# Substitutions in a minibinder against the Enterococcus arginine repressor

The target is the arginine repressor from Enterococcus.

Target sequence: MKKEQRHQLIVDILTNHVIRTQEELLQYLKEHGVTATQATISRDLNDLKVIKATMENGEKQLKLFTVDEMKTQEDNLHLHQLVEEMVTKVDRVQFMTIIHTQPDSAQMVSALVDDMDIPEKVASLAGFDTVVIISRSEAEAQKIEAMFKEYMV

Starting binder sequence: RRHLRRLYVKIFRLALAYVDHGVDRDAALARLEEVIEEASPHISPEEIRYFKQIASRLLDRFEARRQ

Folding the sequences together gives this model.
């Protein structure tokens, strides 16, 4: 089996099963007709950027993390974490939502806001510690303001 | 510009995911640094150093928050 085909099988196994050790991974590969040494699998996991993560019960698992895979399911979680870590105050002036950030954080906030494709946002502009989000109407800006304020405690 | 924006998003999302899933900090930082270095054809060495500092600070902030 070629390296690329073996990699795809490893990805499929790690995506669909909880695999705790390389030995468990080897067993799954053997059951799918693939024989490889521990050394070969160790190199494969490094090439695939597989990393050990900790489950809620405290046990370790081998896990693959991709940015694309997480994007659609995590937008609300990312906004919550973004506000908690980086946003200090939210204001609104007519059709503009003013996001005050920690020092040197506005560029990251603006990038994440732009990545979320918020329909009420026409554009955002970031300085050092301030992001201005422009909407077409006061009502749309109020929706953005409310979105950020939801996570302000 | 677009490459920098994508890198900000990628670093933020990966750092958050690593901390949420209990990845060892040194391992998480090493992976984030690899991601930053893969952007090198499109960003300067100074920008690479800057993003590595951001990655380290994000891991610390997210870990402190989780505790």
């Amino acid at each position: 089996m070629k390296k690329e085909q073996r990699h795809q099988l490893i990805v499929d196994i790690l995506t669909n099963h909880v695999i705790r050790t390389q030995e468990e991974l080897l067993q799954y590969l053997k059951e799918h007709g693939v024989t490889a040494t521990q050394a070969t699998i160790s190199r494969d996991l490094n090439d695939l950027k597989v990393i050990k993560a900790t489950m809620e019960n405290g046990e370790k698992q081998l896990k693959l993390f991709t940015v694309d895979e997480m994007k659609t399911q995590e937008d609300n979680l990312h906004l919550h974490q973004l506000v908690e870590e980086m946003v200090t105050k939210v204001d609104r002036v007519q059709f503009m939502t003013i996001i005050h950030t920690q020092p040197d954080s506005a560029q990251m906030v603006s990038a994440l806001v732009d990545d979320m494709d918020i329909p009420e946002k026409v554009a955002s502009l970031a300085g050092f510690d301030t992001v201005v989000i422009i909407s077409r109407s006061e009502a749309e800006a109020q929706k953005i303001e409310a979105m950020f304020k939801e996570y302000m405690v | 510009r677009r490459h920098l924006r994508r890198l900000y998003v990628k670093i933020f999302r990966l750092a958050l995911a690593y901390v949420d899933h209990g990845v060892d900090r040194d391992a998480a930082l090493a992976r984030l640094e690899e991601v930053i270095e893969e952007a090198s054809p499109h960003i300067s060495p100074e920008e690479i150093r800057y993003f590595k500092q951001i990655a380290s600070r994000l891991l610390d902030r997210f870990e402190a928050r989780r505790q």

All structures and binding effects described here are computed rather than measured, and they may be mistaken.

## Y8->F/A17->V/E38->Y

Predicted binding under Y8->F/A17->V/E38->Y is greatly impaired. In the starting design, Y8 lies against target Q107, M108 and A111, A17 meets target F65 and M70, and E38 forms a salt bridge with target K49. The variant has no reliable bound model, so the missing hydroxyl, the bulkier valine and the lost charge all remain possible causes. The starting design stays the current lead.

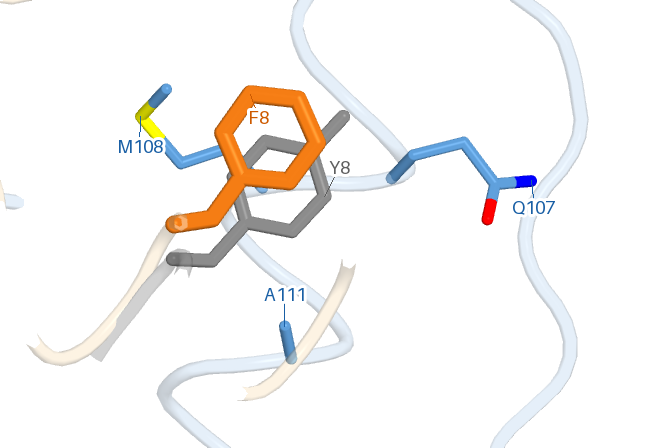
Binder Y8->F is shown beside target Q107, M108 and A111, with the old side chain gray, the new one orange and target residues blue. In every panel, a dashed line is a polar contact in that particular model; a bond that most other predictions lack is treated as absent in the text.

## D24->L/A28->Y

In terms of predicted binding, D24->L/A28->Y is a step backward from the current lead. Binder D24 sits in a loop without consistent target contact, and A28, on helix 2, only grazes target I51. The variant cannot be placed with confidence, and these sparse contacts do not explain the decline.

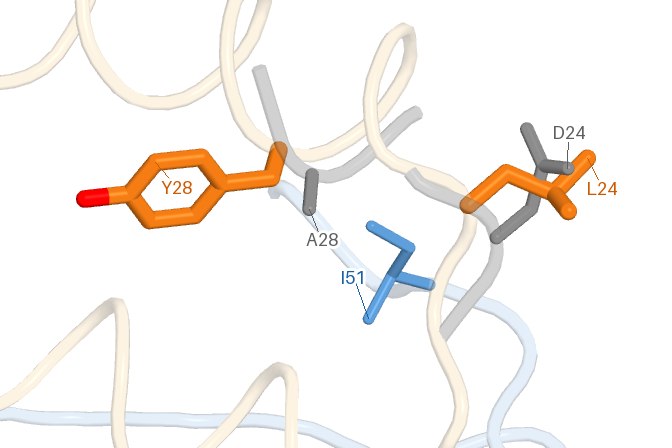
Binder D24->L/A28->Y is overlaid on the earlier design's pose, near target I51.

## R5->K/H21->Y/A27->D

R5->K/H21->Y/A27->D produces essentially unaltered binding in the model. Binder K5 keeps the contact with target A111 and adds a salt bridge to target D114, while D27 rests on target I51 as alanine does. Binder Y21 retains the packing against target K63 and F65 and the backbone hydrogen bond with target T54, suggesting that one aromatic ring can replace another here. The substitutions are not kept.

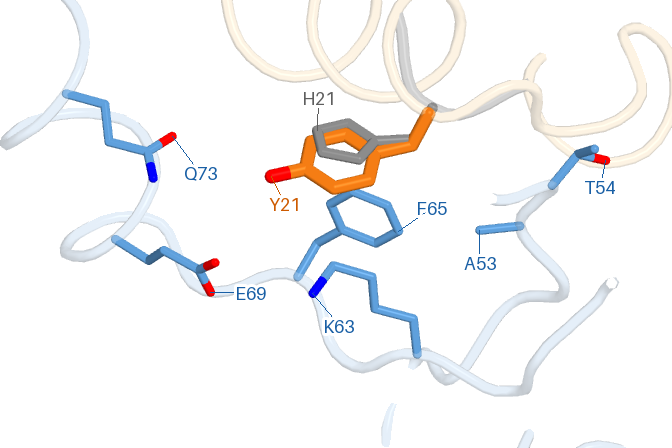
Binder H21->Y is shown with target A53, T54, K63, F65, E69 and Q73.

## A28->Q/I54->Y/R65->N

Relative to the current lead, A28->Q/I54->Y/R65->N is expected to bind far worse. Binder A28 and I54 lie at the fringe of the interface, whereas R65, on helix 3, contacts target E84 and pairs with target E85. Short, neutral asparagine cannot form that salt bridge, although without a dependable complex the two enlarged side chains are also suspects.

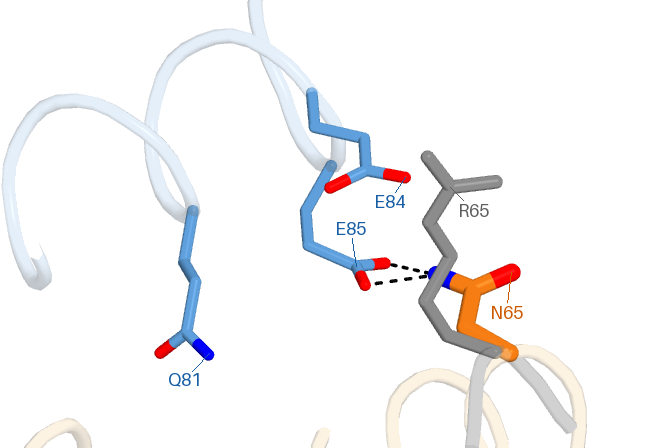
Binder R65->N is shown with target Q81, E84 and E85.

## V9->M/V23->S

Modelled binding under V9->M/V23->S is severely impaired. Binder V9 fits against target A111, L112 and D115, and V23 covers a hydrophobic patch formed by target I51, A53 and F65. No trustworthy arrangement emerges for the variant. Methionine may be too long for the first site, or serine too small and polar for the second.

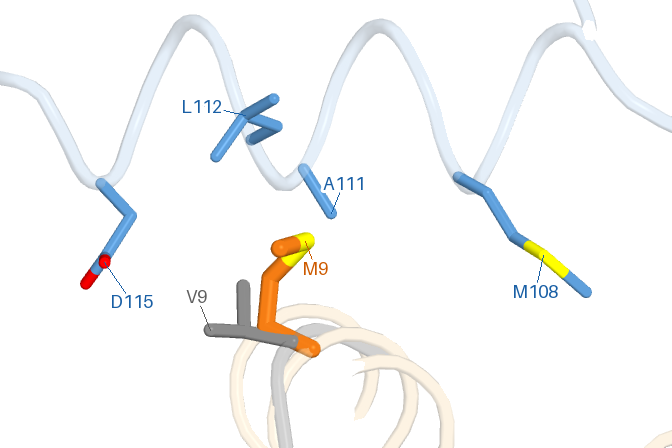
Binder V9->M appears beside target M108, A111, L112 and D115.

## E38->D

In terms of computed binding, E38->D is neither a gain nor a loss. Both acids form a salt bridge from binder helix 2 to target K49, so the flexible lysine apparently accommodates a partner that is one methylene shorter. The current lead keeps E38.

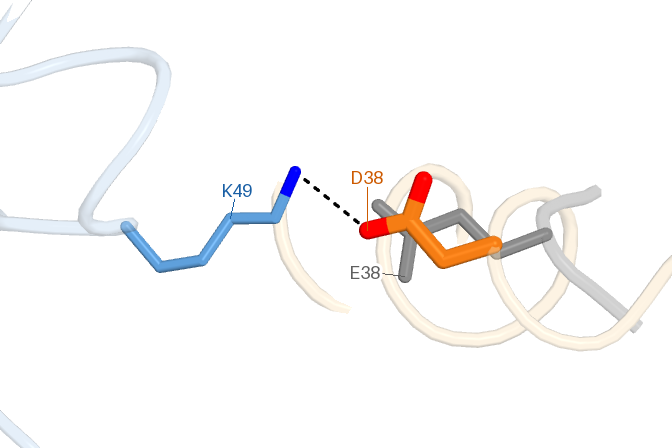
Binder E38->D is shown with target K49.

## Y8->M/Y50->K/R65->L

Y8->M/Y50->K/R65->L produces much weaker predicted binding. It removes the binder's Y8 ring beside target Q107, M108 and A111, the Y50 side chain that hydrogen bonds to target D104, and the R65 charge opposite target E85. The variant's position on the target is uncertain, and the three effects cannot be separated.

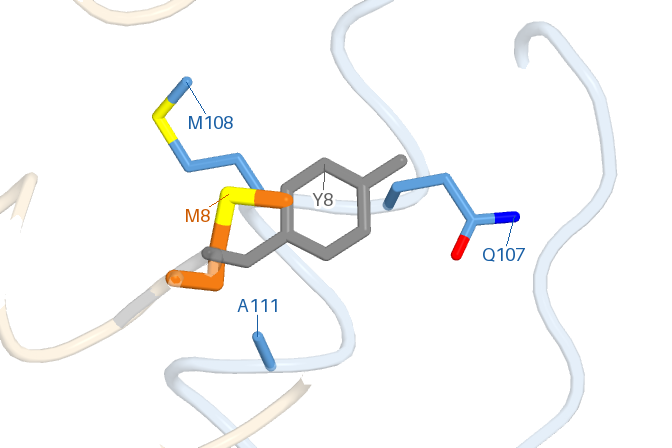
Binder Y8->M is shown with target Q107, M108 and A111.

## R5->K/L14->V

Relative to the current lead, R5->K/L14->V is predicted to bind about the same. Binder K5 again reaches target D114, and position 14 trades target V67 for M70. Elsewhere, binder K10 leaves target V67, binder R13 loses target K71 and D75, and binder R31 approaches the like charge of target K49. The new salt bridge may offset these changes, and the variant is not adopted.

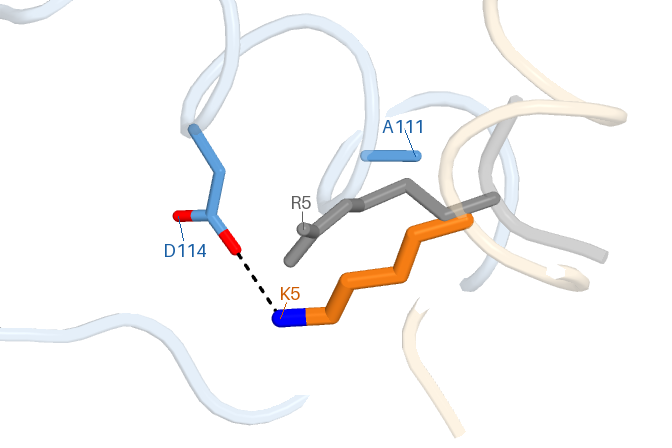
Binder R5->K appears beside target A111 and D114.

## F12->S/A17->M

Computed binding under F12->S/A17->M is strongly impaired. Binder F12 occupies a largely hydrophobic pocket lined by target H78, Q81, L82, M86, M108 and L112. Serine would leave most of that space empty, which is a plausible cause. However, the variant yields no convincing complex, and binder M17 might also crowd target F65 and M70.

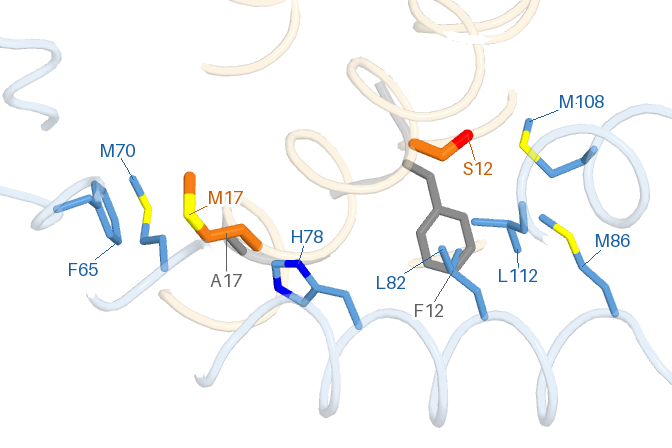
Binder F12->S/A17->M is shown with target F65, M70, H78, L82, M86, M108 and L112.

## D20->R/V35->I

In terms of predicted binding, D20->R/V35->I is an improvement over the current lead. Binder D20 only brushes target L77, whereas R20 packs against it, and binder L16 now joins that contact. Binder I35 comes just within reach of target K49. Arginine's long aliphatic stem probably suits a leucine neighbor better than a short carboxylate does, though neither substitution is tested alone. This variant becomes the current lead.

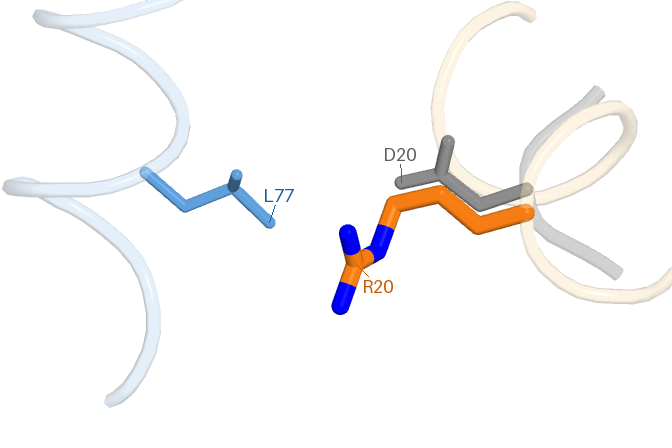
Binder D20->R is shown with target L77.

## H21->T/V23->Y/I35->E

H21->T/V23->Y/I35->E produces weaker binding in the model. Binder T21 only skims target K63 and F65, and both it and binder G22 lose their backbone hydrogen bonds to target T54. Binder Y23 gains a hydrogen bond to the backbone of target K63 but gives up target F65, while binder E35 makes no lasting contact. The new bond apparently cannot compensate for the looser fit at the end of helix 1.

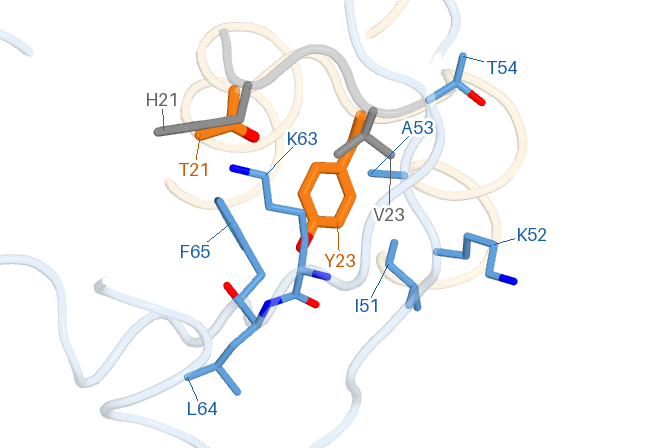
Binder H21->T/V23->Y is shown with target residues including I51, A53, T54, K63 and F65.

## F12->Q/F62->R

Relative to the current lead, F12->Q/F62->R is expected to bind much worse. Binder F62 lies against target E85, where arginine could in principle pair, but no reliable bound structure is obtained. As with serine, a polar replacement for binder F12 probably suits the pocket around target L82, M86, M108 and L112 poorly, although R62 may contribute.

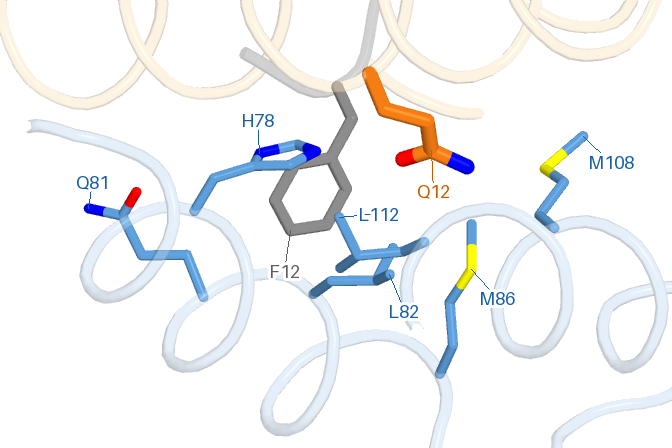
Binder F12->Q appears among target H78, Q81, L82, M86, M108 and L112.

## Y8->F/R31->D

Predicted binding under Y8->F/R31->D is greatly impaired. Binder R31 lies across target K49 and I51 and hydrogen bonds to target N46 and the V50 backbone. Aspartate offers little nonpolar surface for that packing and adds negative charge near binder E34. The variant cannot be confidently positioned, and loss of the binder's Y8 hydroxyl may also matter.

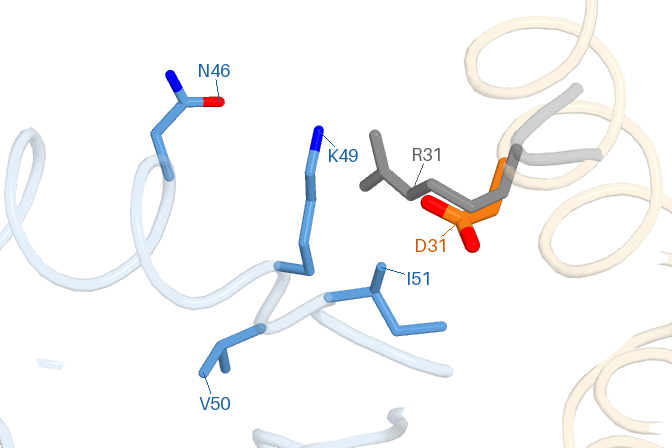
Binder R31->D is shown with target N46, K49, V50 and I51.

## R31->V

In terms of modelled binding, R31->V improves on the current lead. Valine keeps the packing against target K49 and I51 while giving up the hydrogen bonds to target N46 and V50, so those bonds appear dispensable. A compact hydrophobic residue probably suits target I51 and avoids placing positive charge beside target K49. The substitution is carried forward.

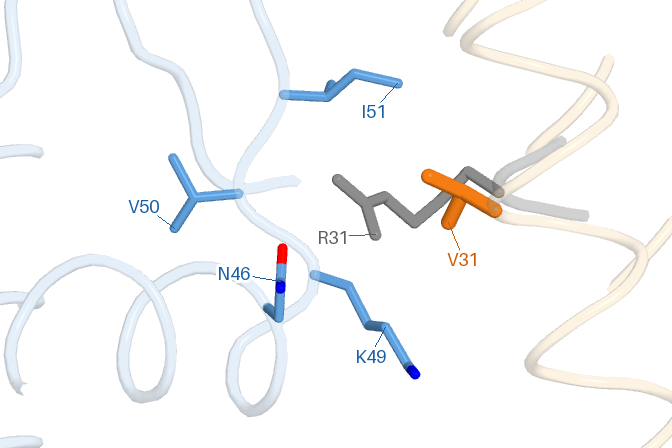
Binder R31->V is shown with target N46, K49, V50 and I51.

## A27->D

A27->D produces practically unaltered predicted binding. Aspartate makes fuller contact with target I51 than alanine does, and binder R61 now touches target E85. A carboxylate may gain little from lying beside a hydrophobic side chain. The current lead is unchanged.

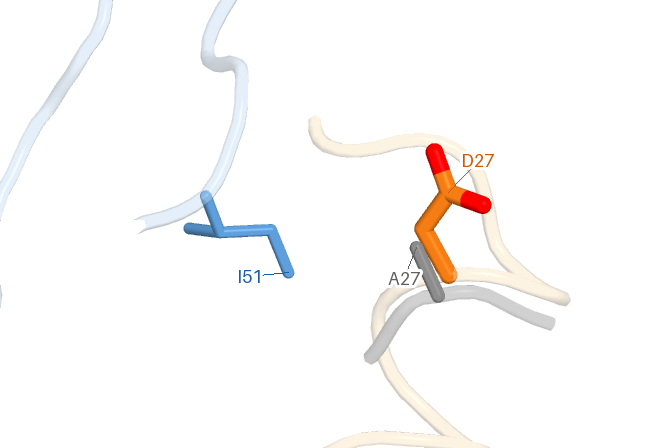
Binder A27->D appears beside target I51.

## L14->F/R20->G/E38->D

Relative to the current lead, L14->F/R20->G/E38->D is predicted to bind far worse. Binder F14 keeps target F65 but loses M70, binder G20 no longer reaches target L77, and the backbone bonds from binder H21 and G22 to target T54 disappear. Binder D38 still pairs with target K49 and is tolerated alone in the starting design. The bulky ring or the helix-weakening glycine is therefore the likelier cause.

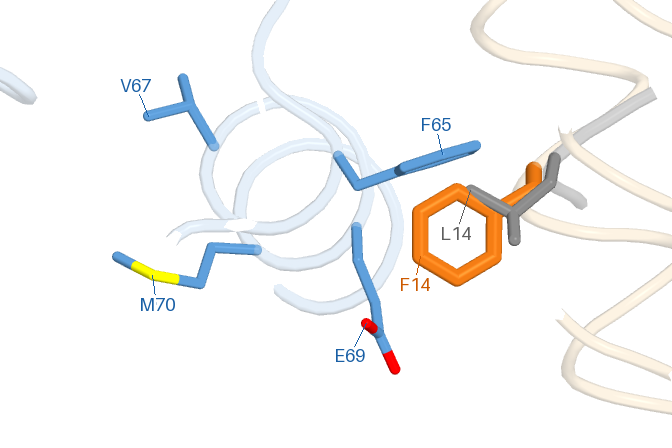
Binder L14->F is shown with target F65, V67, E69 and M70.

## K10->I/A27->D/Y50->R

Computed binding under K10->I/A27->D/Y50->R is improved. Where binder Y50 contacts and hydrogen bonds to target D104, R50 forms a salt bridge with it and bonds to its backbone. Binder I10 gives target V67 a fully hydrophobic partner, binder R13 also reaches that valine, and binder R6 pairs with target D68. Since A27->D alone is neutral, the gain probably involves one or both of the other substitutions. All three enter the current lead.

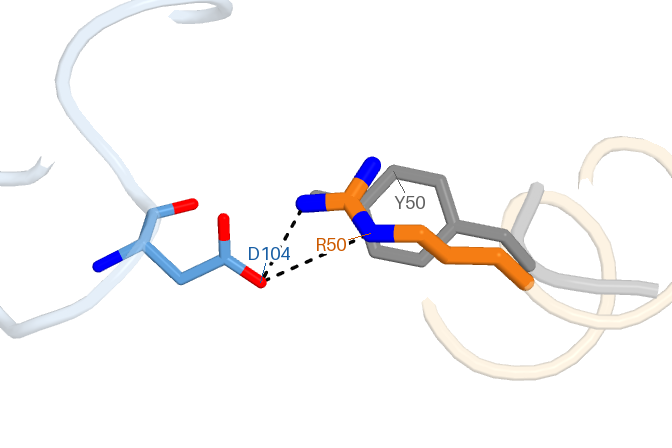
Binder Y50->R is shown with target D104.

## R5->K/R20->L

In terms of predicted binding, R5->K/R20->L is a step backward. Binder K5 keeps the salt bridge to target D114 but lacks the hydrogen bonds that R5 now makes to target S110. Those bonds are absent from the starting design, which may explain why lysine is tolerated there. Binder L20 scarcely reaches target L77, and binder L14 loses target F65, so either substitution could be responsible.

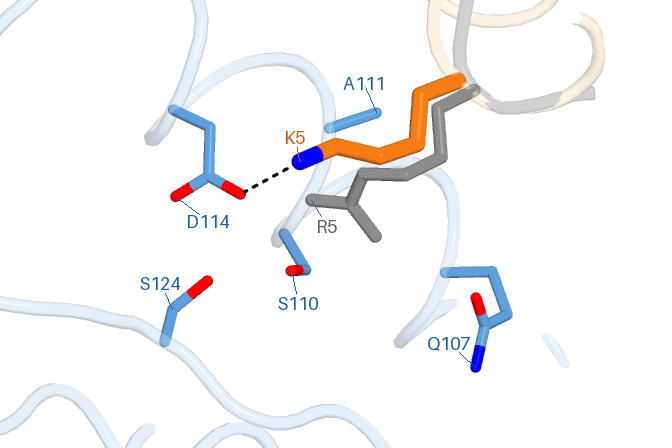
Binder R5->K is shown with target Q107, S110, A111, D114 and S124.

## The final design: K10->I/D20->R/A27->D/R31->V/V35->I/Y50->R

The best design overall carries these six substitutions. It is predicted to bind far better than the starting design, and its interface is modelled with confidence.

Final binder sequence: RRHLRRLYVIIFRLALAYVRHGVDRDDALAVLEEIIEEASPHISPEEIRRFKQIASRLLDRFEARRQ

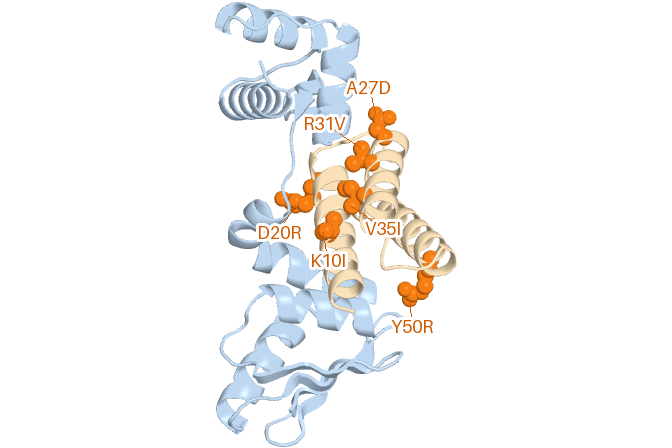
The final complex is shown with the target pale blue, the binder pale orange and the side chains that differ from the start as orange spheres.

## What the predictions favor

The predictions favor an interface carried mainly by binder helix 1. A large hydrophobic residue, F12, fills the pocket around target L82, M86, M108 and L112, flanked by binder Y8, V9 and L16. Binder I10, L14 and A17 supply modestly sized nonpolar side chains for target F65, V67 and M70, and the long R20 reaches target L77. An aromatic residue at binder position 21 is compatible with the backbone bonds to target T54, while the compact binder V23 and V31 cover target I51.

Around this core, the models favor complementary charges. Binder R5, R6, R13 and R50 pair with target aspartates, binder R61 and R65 face target E84 and E85, and binder E34 and E38 meet target K49. Either acid serves at binder position 38, and position 27 accepts alanine or aspartate.

The predictions argue against polar replacements for binder F12, enlarging V9 or A17, replacing Y8, V23 or R65, shortening R20, placing an acid at position 31, and disturbing the backbone pairing with target T54. Each of these cautions rests on variants with several substitutions, so the cost of any one change remains an inference.